Researcher: The target is a DUF4304 domain-containing protein from Actinomycetes. Its site spans several strands, neighbouring helices and a loop bearing a tryptophan.

Target sequence: MVKTILVEALNEVFKPLGFRKKSTNWYRVSGDLYCVVSVQDSSWDESCYVNIGFAPAAKVKASWLPESKCLVRFRADTITSISREGLDLLSGEVAEAGGEGGLRVALVEKVASPVARAVNSIDNIQGLTSLLRTSISDQVFIHREIRDELLAEG

Starting minibinder, 67 residues: QNYVILNKKETKKYNKEVKRLAKSASGPIRRRLMSAYDHVKNPLDNSDDDEDDGDEVEVPSIAALLQ

A model of the two together, with the target as the first chain:
């Protein structure tokens, strides 16, 4: 099952970077910005998604906030350079062809590490705002109020 | 237009329509519809849906998903 191995790969990469884990979610506050990375099962097949959520840290009142409650929500492949090979790994079909150890190494290198680099490069509200002023904003879930605040100057 | 802004009630209707279209679509269009359905539905978001209809979200338009 690709999800179990993906969770191991993400944990290997994100734990040393200071992320805390809740179930299949890794979260951290960096400066004024909250970030969570989550694994989501497809309801259609054996594939998985990697989701990334952001919110201003001041708006997170509990210890963590699920990605689905974040004010800005991405599929990871919208803000990272996950290769076609990385996307194929998430499909579950490659997991049937390869060994679990090889799959874990590949998921670290082709999925988890690119996601970590992207998330680390977005380490405050200004960095997030700069990203959202590009064409990527057409591919993300943005809460109406935060979109008006962050992107009105566009 | 690549996106629409929906309240919670409209989001449920949107997702029902996306699911219906995904069942009859094929290829890349089917994959986009399936992905959008799952992202809007996201199980982490459905533990309690008593959030009011005043919260609006921006999602890809169905026309964009069908291209």
């Amino acid at each position: 099952m690709v999800k179990t191995i993906l969770v191991e790969a993400l944990n290997e990469v994100f734990k040393p970077l200071g992320f805390r884990k809740k179930s299949t979610n890794w979260y951290r506050v960096s400066g004024d910005l909250y970030c969570v990375v989550s694994v989501q099962d497809s309801s259609w097949d054996e594939s998985c998604y990697v989701n990334i959520g952001f919110a201003p840290a001041a708006k997170v009142k509990a210890s963590w906030l699920p990605e689905s409650k974040c004010l800005v929500r991405f599929r990871a492949d919208t803000i990272t350079s996950i290769s076609r090979e990385g996307l194929d790994l998430l499909s579950g079909e490659v997991a049937e062809a390869g060994g679990e150890g090889g799959l874990r190494v590949a998921l670290v290198e082709k999925v988890a590490s690119p996601v970590a680099r992207a998330v680390n490069s977005i380490d405050n509200i200004q960095g997030l705002t700069s990203l959202l002023r590009t064409s990527i904003s057409d591919q993300v879930f943005i809460h109406r109020e935060i979109r008006d605040e962050l992107l009105a100057e566009g | 237009q690549n996106y629409v802004i929906l309240n919670k009630k409209e989001t449920k209707k949107y997702n029902k329509e996306v699911k219906r279209l995904a069942k009859s679509a094929s290829g890349p269009i089917r994959r986009r519809l399936m992905s959008a359905y799952d992202h809007v539905k996201n199980p982490l978001d459905n533990s309690d849906d008593d959030e009011d209809d005043g919260d609006e979200v921006e999602v890809p338009s169905i026309a964009a998903l069908l291209q």

Modeller: Every structure and outcome here is computed, so statements about binding are predictions, with no measurement behind them. Each variant carries a binder mutation and is compared with the parent sequence, the best design so far.

Researcher: In the binder's second strand, E58 lies against target R147 and forms a salt bridge with it. What does E58Q do?

Modeller: It gives a large predicted gain and becomes the parent sequence. Glutamine hydrogen-bonds to target R147 and the backbone of S137, and rests against target I142, pairing with it backbone to backbone. Binder Y3 and I5 also gain contact with R147. The amide can both donate and accept hydrogen bonds, which probably suits this spot better than a negative charge.

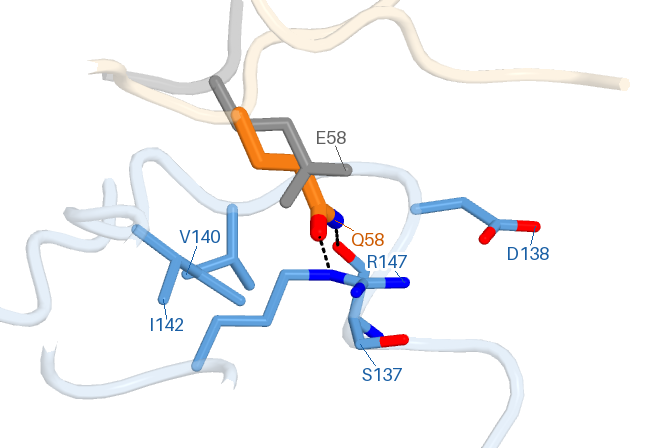
E58Q beside target S137, I142 and R147, with the old side chain gray, the new one orange and target residues blue. The close-ups each come from a single predicted structure, whose polar contacts are dashed; the description keeps to bonds found in a majority of the models.

Researcher: With Q58 engaging target S137, I142 and R147, how does Q58V fare?

Modeller: It scores far below the parent sequence, so glutamine stays. Valine keeps the backbone pairing with target I142 and still touches R147, but the hydrogen bonds to S137 and R147 disappear, along with some packing elsewhere. Those losses together may account for the drop in this parent sequence.

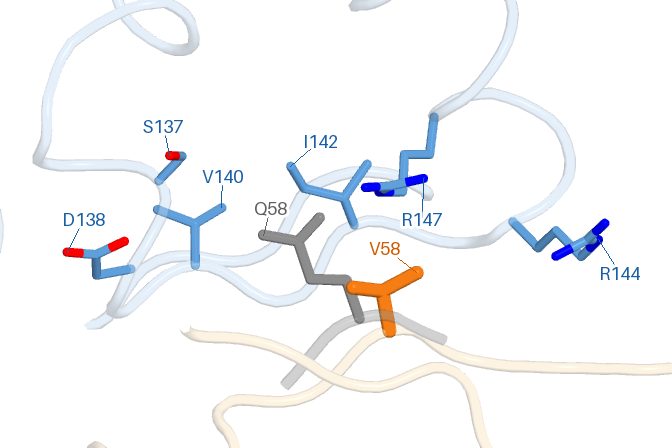
Q58V with target S137, I142, R144 and R147.

Researcher: And Q58K, replacing the same glutamine?

Modeller: The predicted effect is negative. Lysine hydrogen-bonds to target S137 and keeps the I142 contacts, but both it and binder Y3 lose touch with target R147. A positive charge probably sits poorly beside that arginine.

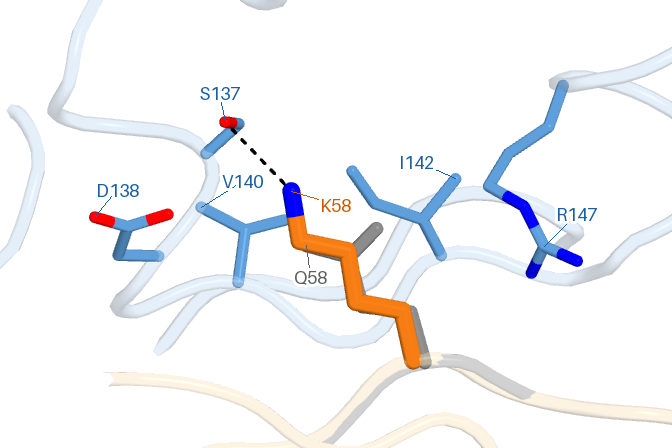
Q58K with target S137, I142 and R147.

Researcher: N42, in the binder's second helix, touches target S68. What about N42Q?

Modeller: It is predicted to be beneficial and is carried forward. Glutamine reaches target Q40 as well as S68, while binder S35 gains contact with target Y49, and binder P43 with target S68. The extra methylene seems to let the same amide span more of this polar patch.

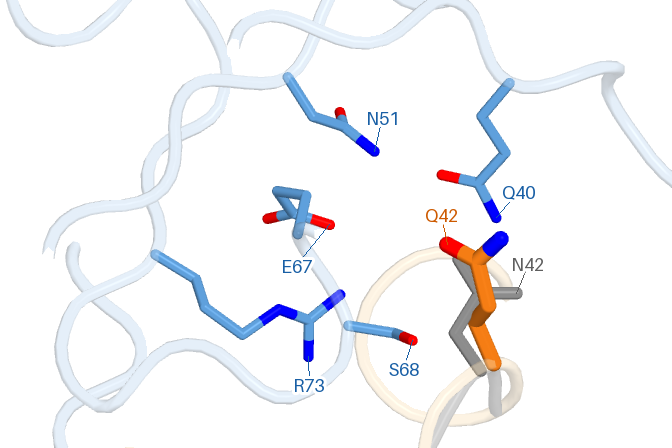
N42Q near target Q40, E67 and S68.

Researcher: I5, in the binder's first strand, only grazes target R144. What happens with I5R?

Modeller: That is predicted to destabilize the complex. The arginine lies against target R147, bringing like charges together. Binder Y3 loses its hydrogen bond to target R147, binder E56 its salt bridge to target R144, and binder V40 its contact with target F141. Repulsion is the likely cause.

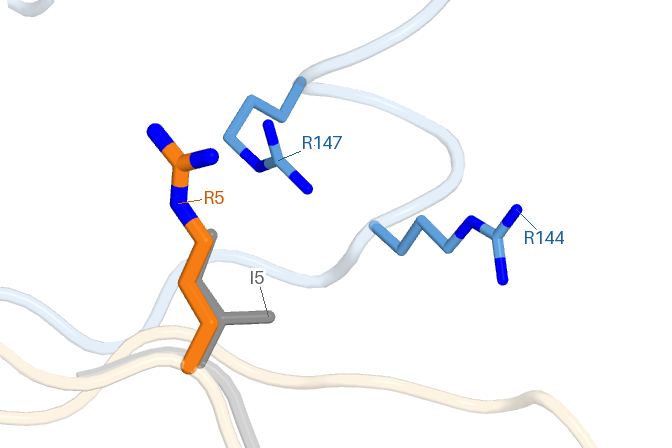
I5R beside target R144 and R147.

Researcher: Y37, in the binder's second helix, rests against target W44. How does Y37L compare?

Modeller: It brings a large predicted loss. The binder cannot be placed reliably on the target, so there are no new contacts to interpret. Possibly leucine cannot replace the broad aromatic face that tyrosine offers the tryptophan.

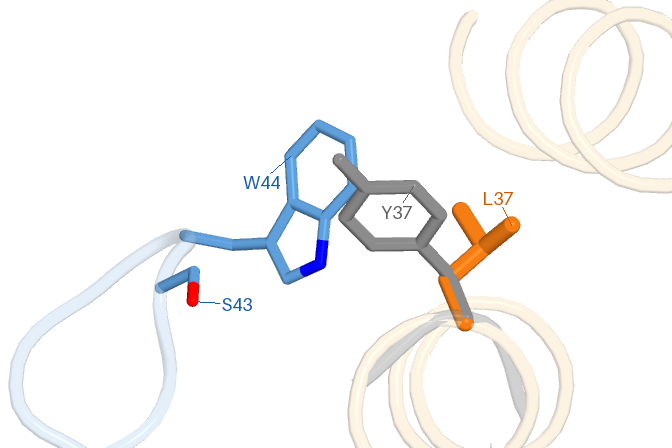
Y37L with target S43 and W44.

Researcher: P43, in the same helix, contacts target S68, R73 and F141. What does P43Y do?

Modeller: It is predicted to stabilize the complex and joins the parent sequence. Of those partners, tyrosine keeps only F141. Aromatic packing may help, as may removing a proline from a helix, but the contacts alone do not explain the gain.

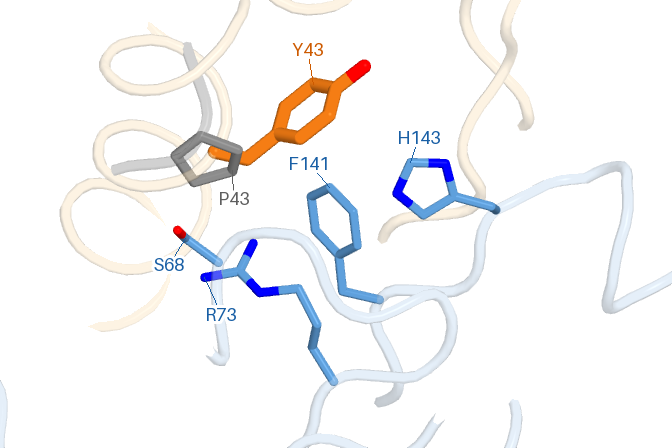
P43Y among target S68, R73 and F141.

Researcher: Binder M34, also in that helix, lies against target W44, with a backbone hydrogen bond between them. What about M34Q?

Modeller: It is predicted to be neutral, so methionine stays. Glutamine preserves both interactions, which suggests that a polar side chain of similar length serves equally well.

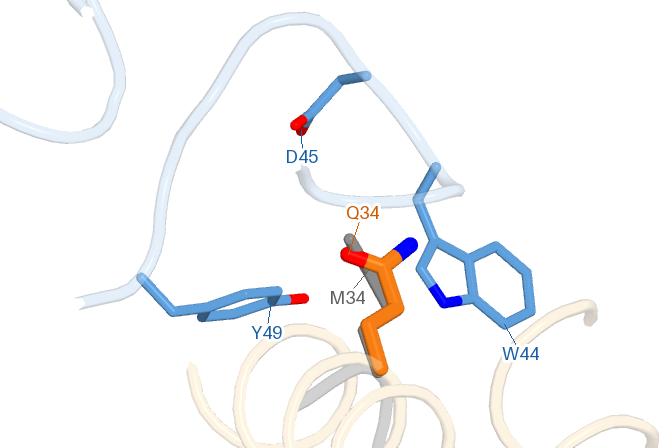
M34Q near target W44, D45 and Y49.

Researcher: And M34Y, putting a ring where methionine meets target W44?

Modeller: This scores about level with the parent sequence. Tyrosine keeps the W44 interactions and adds a backbone hydrogen bond with target Y49, while binder K23 loses contact with W44. These changes may offset each other, or simply matter little.

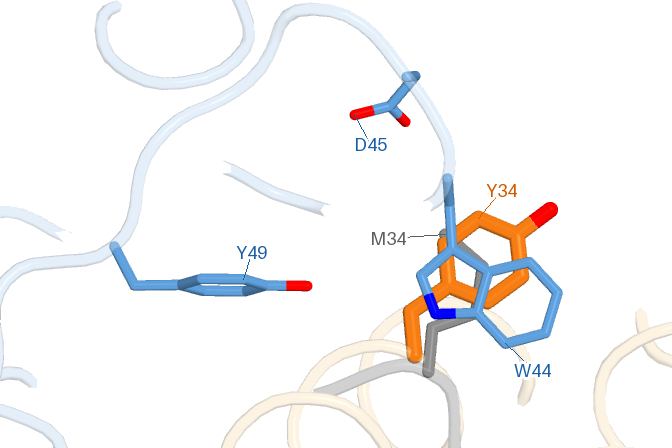
M34Y near target W44, D45 and Y49.

Researcher: P60, in the binder's second strand, touches target Q139. How does P60Q fare?

Modeller: There is no clear predicted gain or loss. Glutamine still touches Q139, and a salt bridge appears between binder R31 and target D45 without evident benefit. The proline ring seems dispensable here.

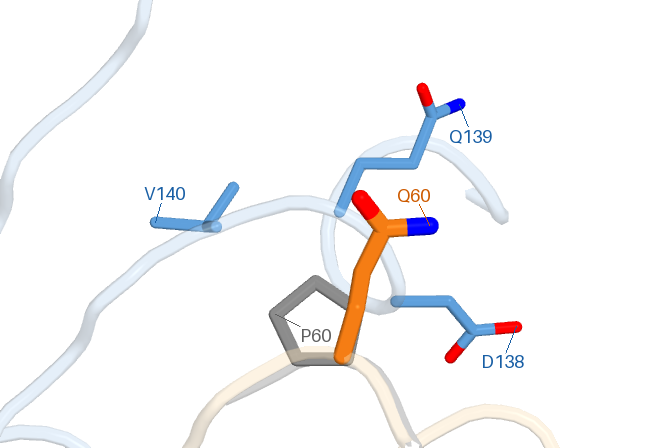
P60Q beside target D138, Q139 and V140.

Researcher: In the binder's first helix, K19 leans on target W44. What does K19R change?

Modeller: The predicted effect is negligible. Arginine leans on W44 too, and presumably either long side chain can cover that part of the ring.

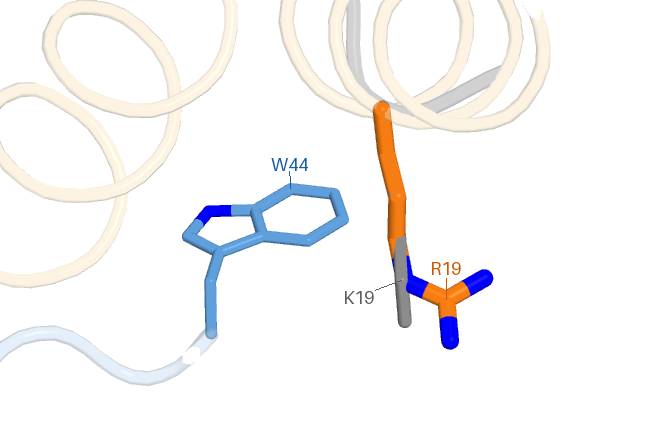
K19R with target W44.

Researcher: Binder K23, one turn along, also meets target W44. What about K23V?

Modeller: That variant is predicted to be neutral. Valine maintains the contact, so neither lysine's length nor its charge appears necessary.

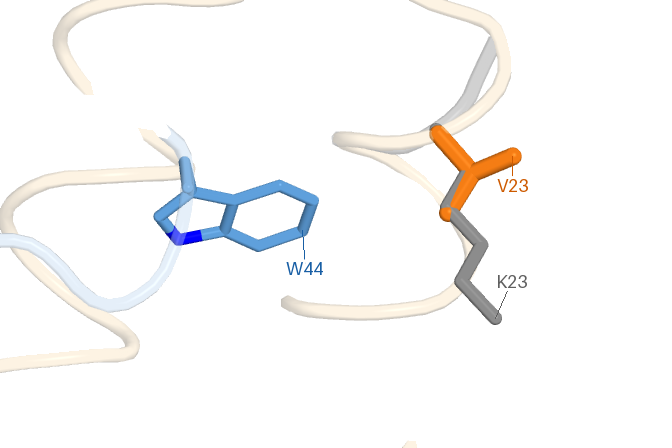
K23V with target W44.

Researcher: Binder Q58 still hydrogen-bonds to target S137, I142 and R147. What does Q58V do now that the parent sequence includes N42Q+P43Y?

Modeller: This time it scores about the same, and glutamine is retained. Valine keeps the backbone pairing and nestles against target I142, R144 and R147, though the hydrogen bonds to S137 and R147 are lost again. Broader packing may compensate, or the altered helix may make the complex less reliant on this position. A mutation's predicted effect can depend on the rest of the sequence.

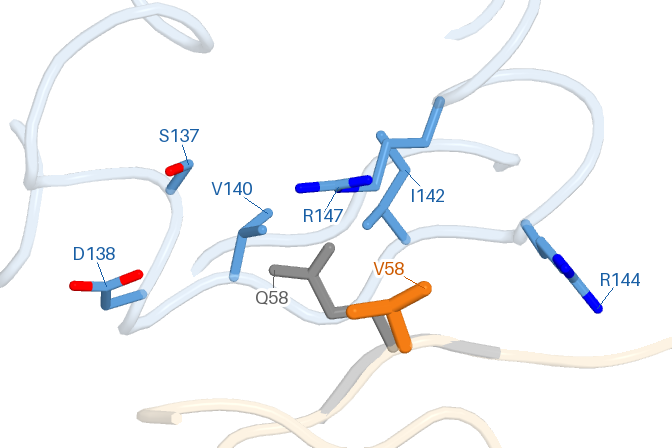
Q58V with target S137, I142, R144 and R147.

Researcher: Binder Y43 sits against target F141. How does Y43H compare?

Modeller: Predicted binding is essentially unchanged. Histidine also sits against F141, although binder D55 loses its hydrogen bond to target H143. Either a smaller ring suffices, or the earlier gain comes mainly from removing proline.

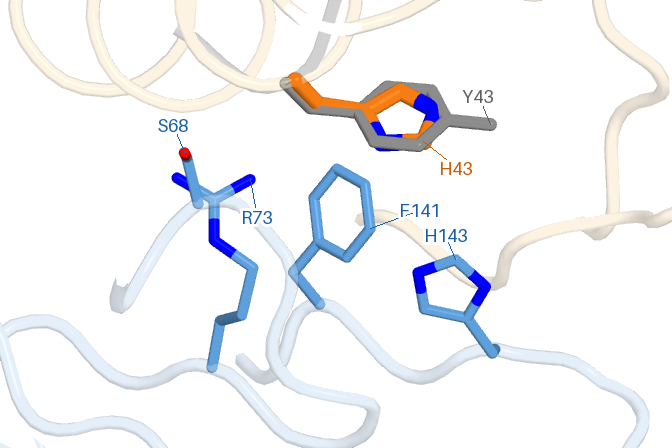
Y43H near target F141 and H143.

Researcher: Returning to binder M34 and its contact with target W44, what does M34E do?

Modeller: It scores on a par with the parent sequence. Glutamate keeps the packing and the backbone hydrogen bond, despite bringing a like charge near target D45. Those W44 interactions, shared by every variant at this position, may be all it needs.

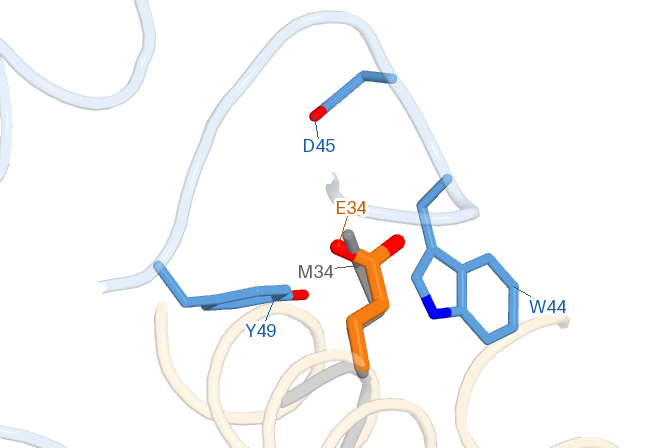
M34E near target W44, D45 and Y49.

Researcher: D55, in a binder loop, hydrogen-bonds to target H143. What about D55H?

Modeller: The predicted effect is neutral. Histidine bonds to target E145 instead, so the loop apparently trades one polar contact for a comparable one.

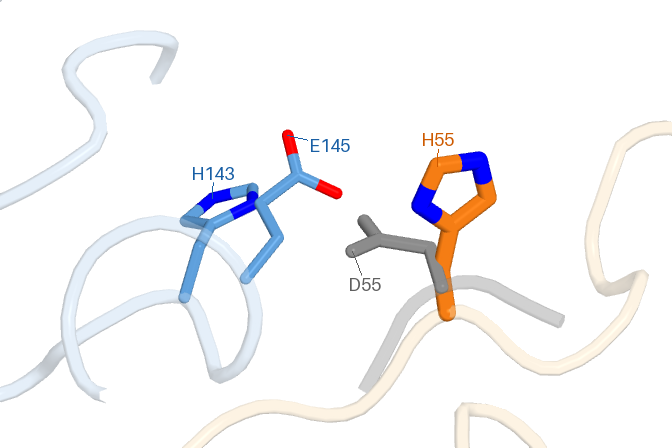
D55H beside target H143 and E145.

Researcher: Binder Q42 touches target Q40 and S68 and hydrogen-bonds to the former. How does Q42D fare?

Modeller: It scores neither clearly above nor below the parent sequence, which stays as it is. Aspartate touches both residues, but loses the hydrogen bond and sits near the negative charge of target E67. The contacts do not explain this tolerance, which also cautions against crediting length alone for the N42Q gain.

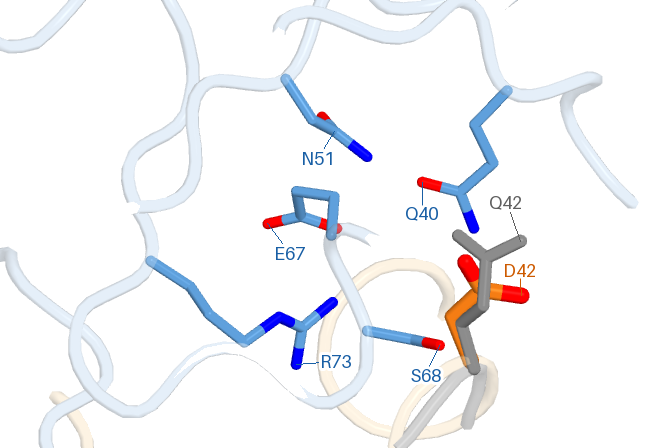
Q42D near target Q40, E67 and S68.

Researcher: Which design is best overall?

Modeller: The one carrying N42Q+P43Y+E58Q. It scores far above the start, and its interface is predicted with confidence.

Its sequence: QNYVILNKKETKKYNKEVKRLAKSASGPIRRRLMSAYDHVKQYLDNSDDDEDDGDEVQVPSIAALLQ

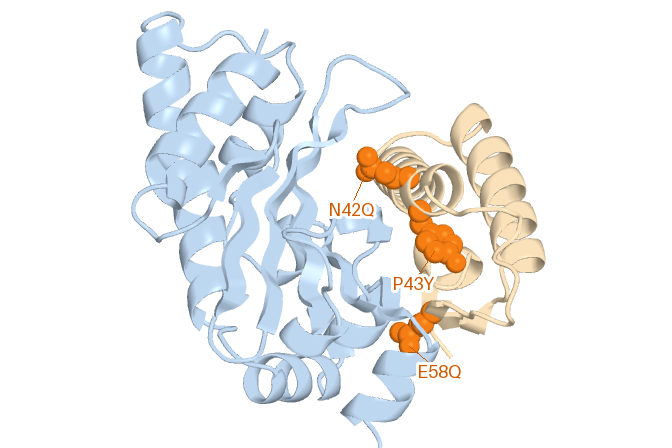
The whole complex, with the target pale blue, the binder pale orange and side chains that differ from the start as orange spheres.

Researcher: What does this target want from a binder?

Modeller: The predictions favor a helix that covers target W44 and F141, alongside a strand that pairs with the backbone at target I142. Near W44, they favor aromatic Y37 over leucine, whereas binder positions 19, 23 and 34 accept every replacement examined. Binder position 43 does better with tyrosine or histidine against F141 than with proline, and position 42 suits glutamine, with aspartate tolerated.

Binder S35, D38 and H39 supply a modelled hydrogen-bond network to target Q40, S43, Y49, E67, R73 and R75, while binder V40, V57 and V59 surround target F141. No variant tests those binder positions.

At binder position 58, the predictions favor glutamine, an uncharged side chain that bonds to target S137 and R147. Valine matches it only with N42Q+P43Y present. They disfavor glutamate there despite its salt bridge, and they disfavor positive charge at binder positions 5 and 58, close to target R147.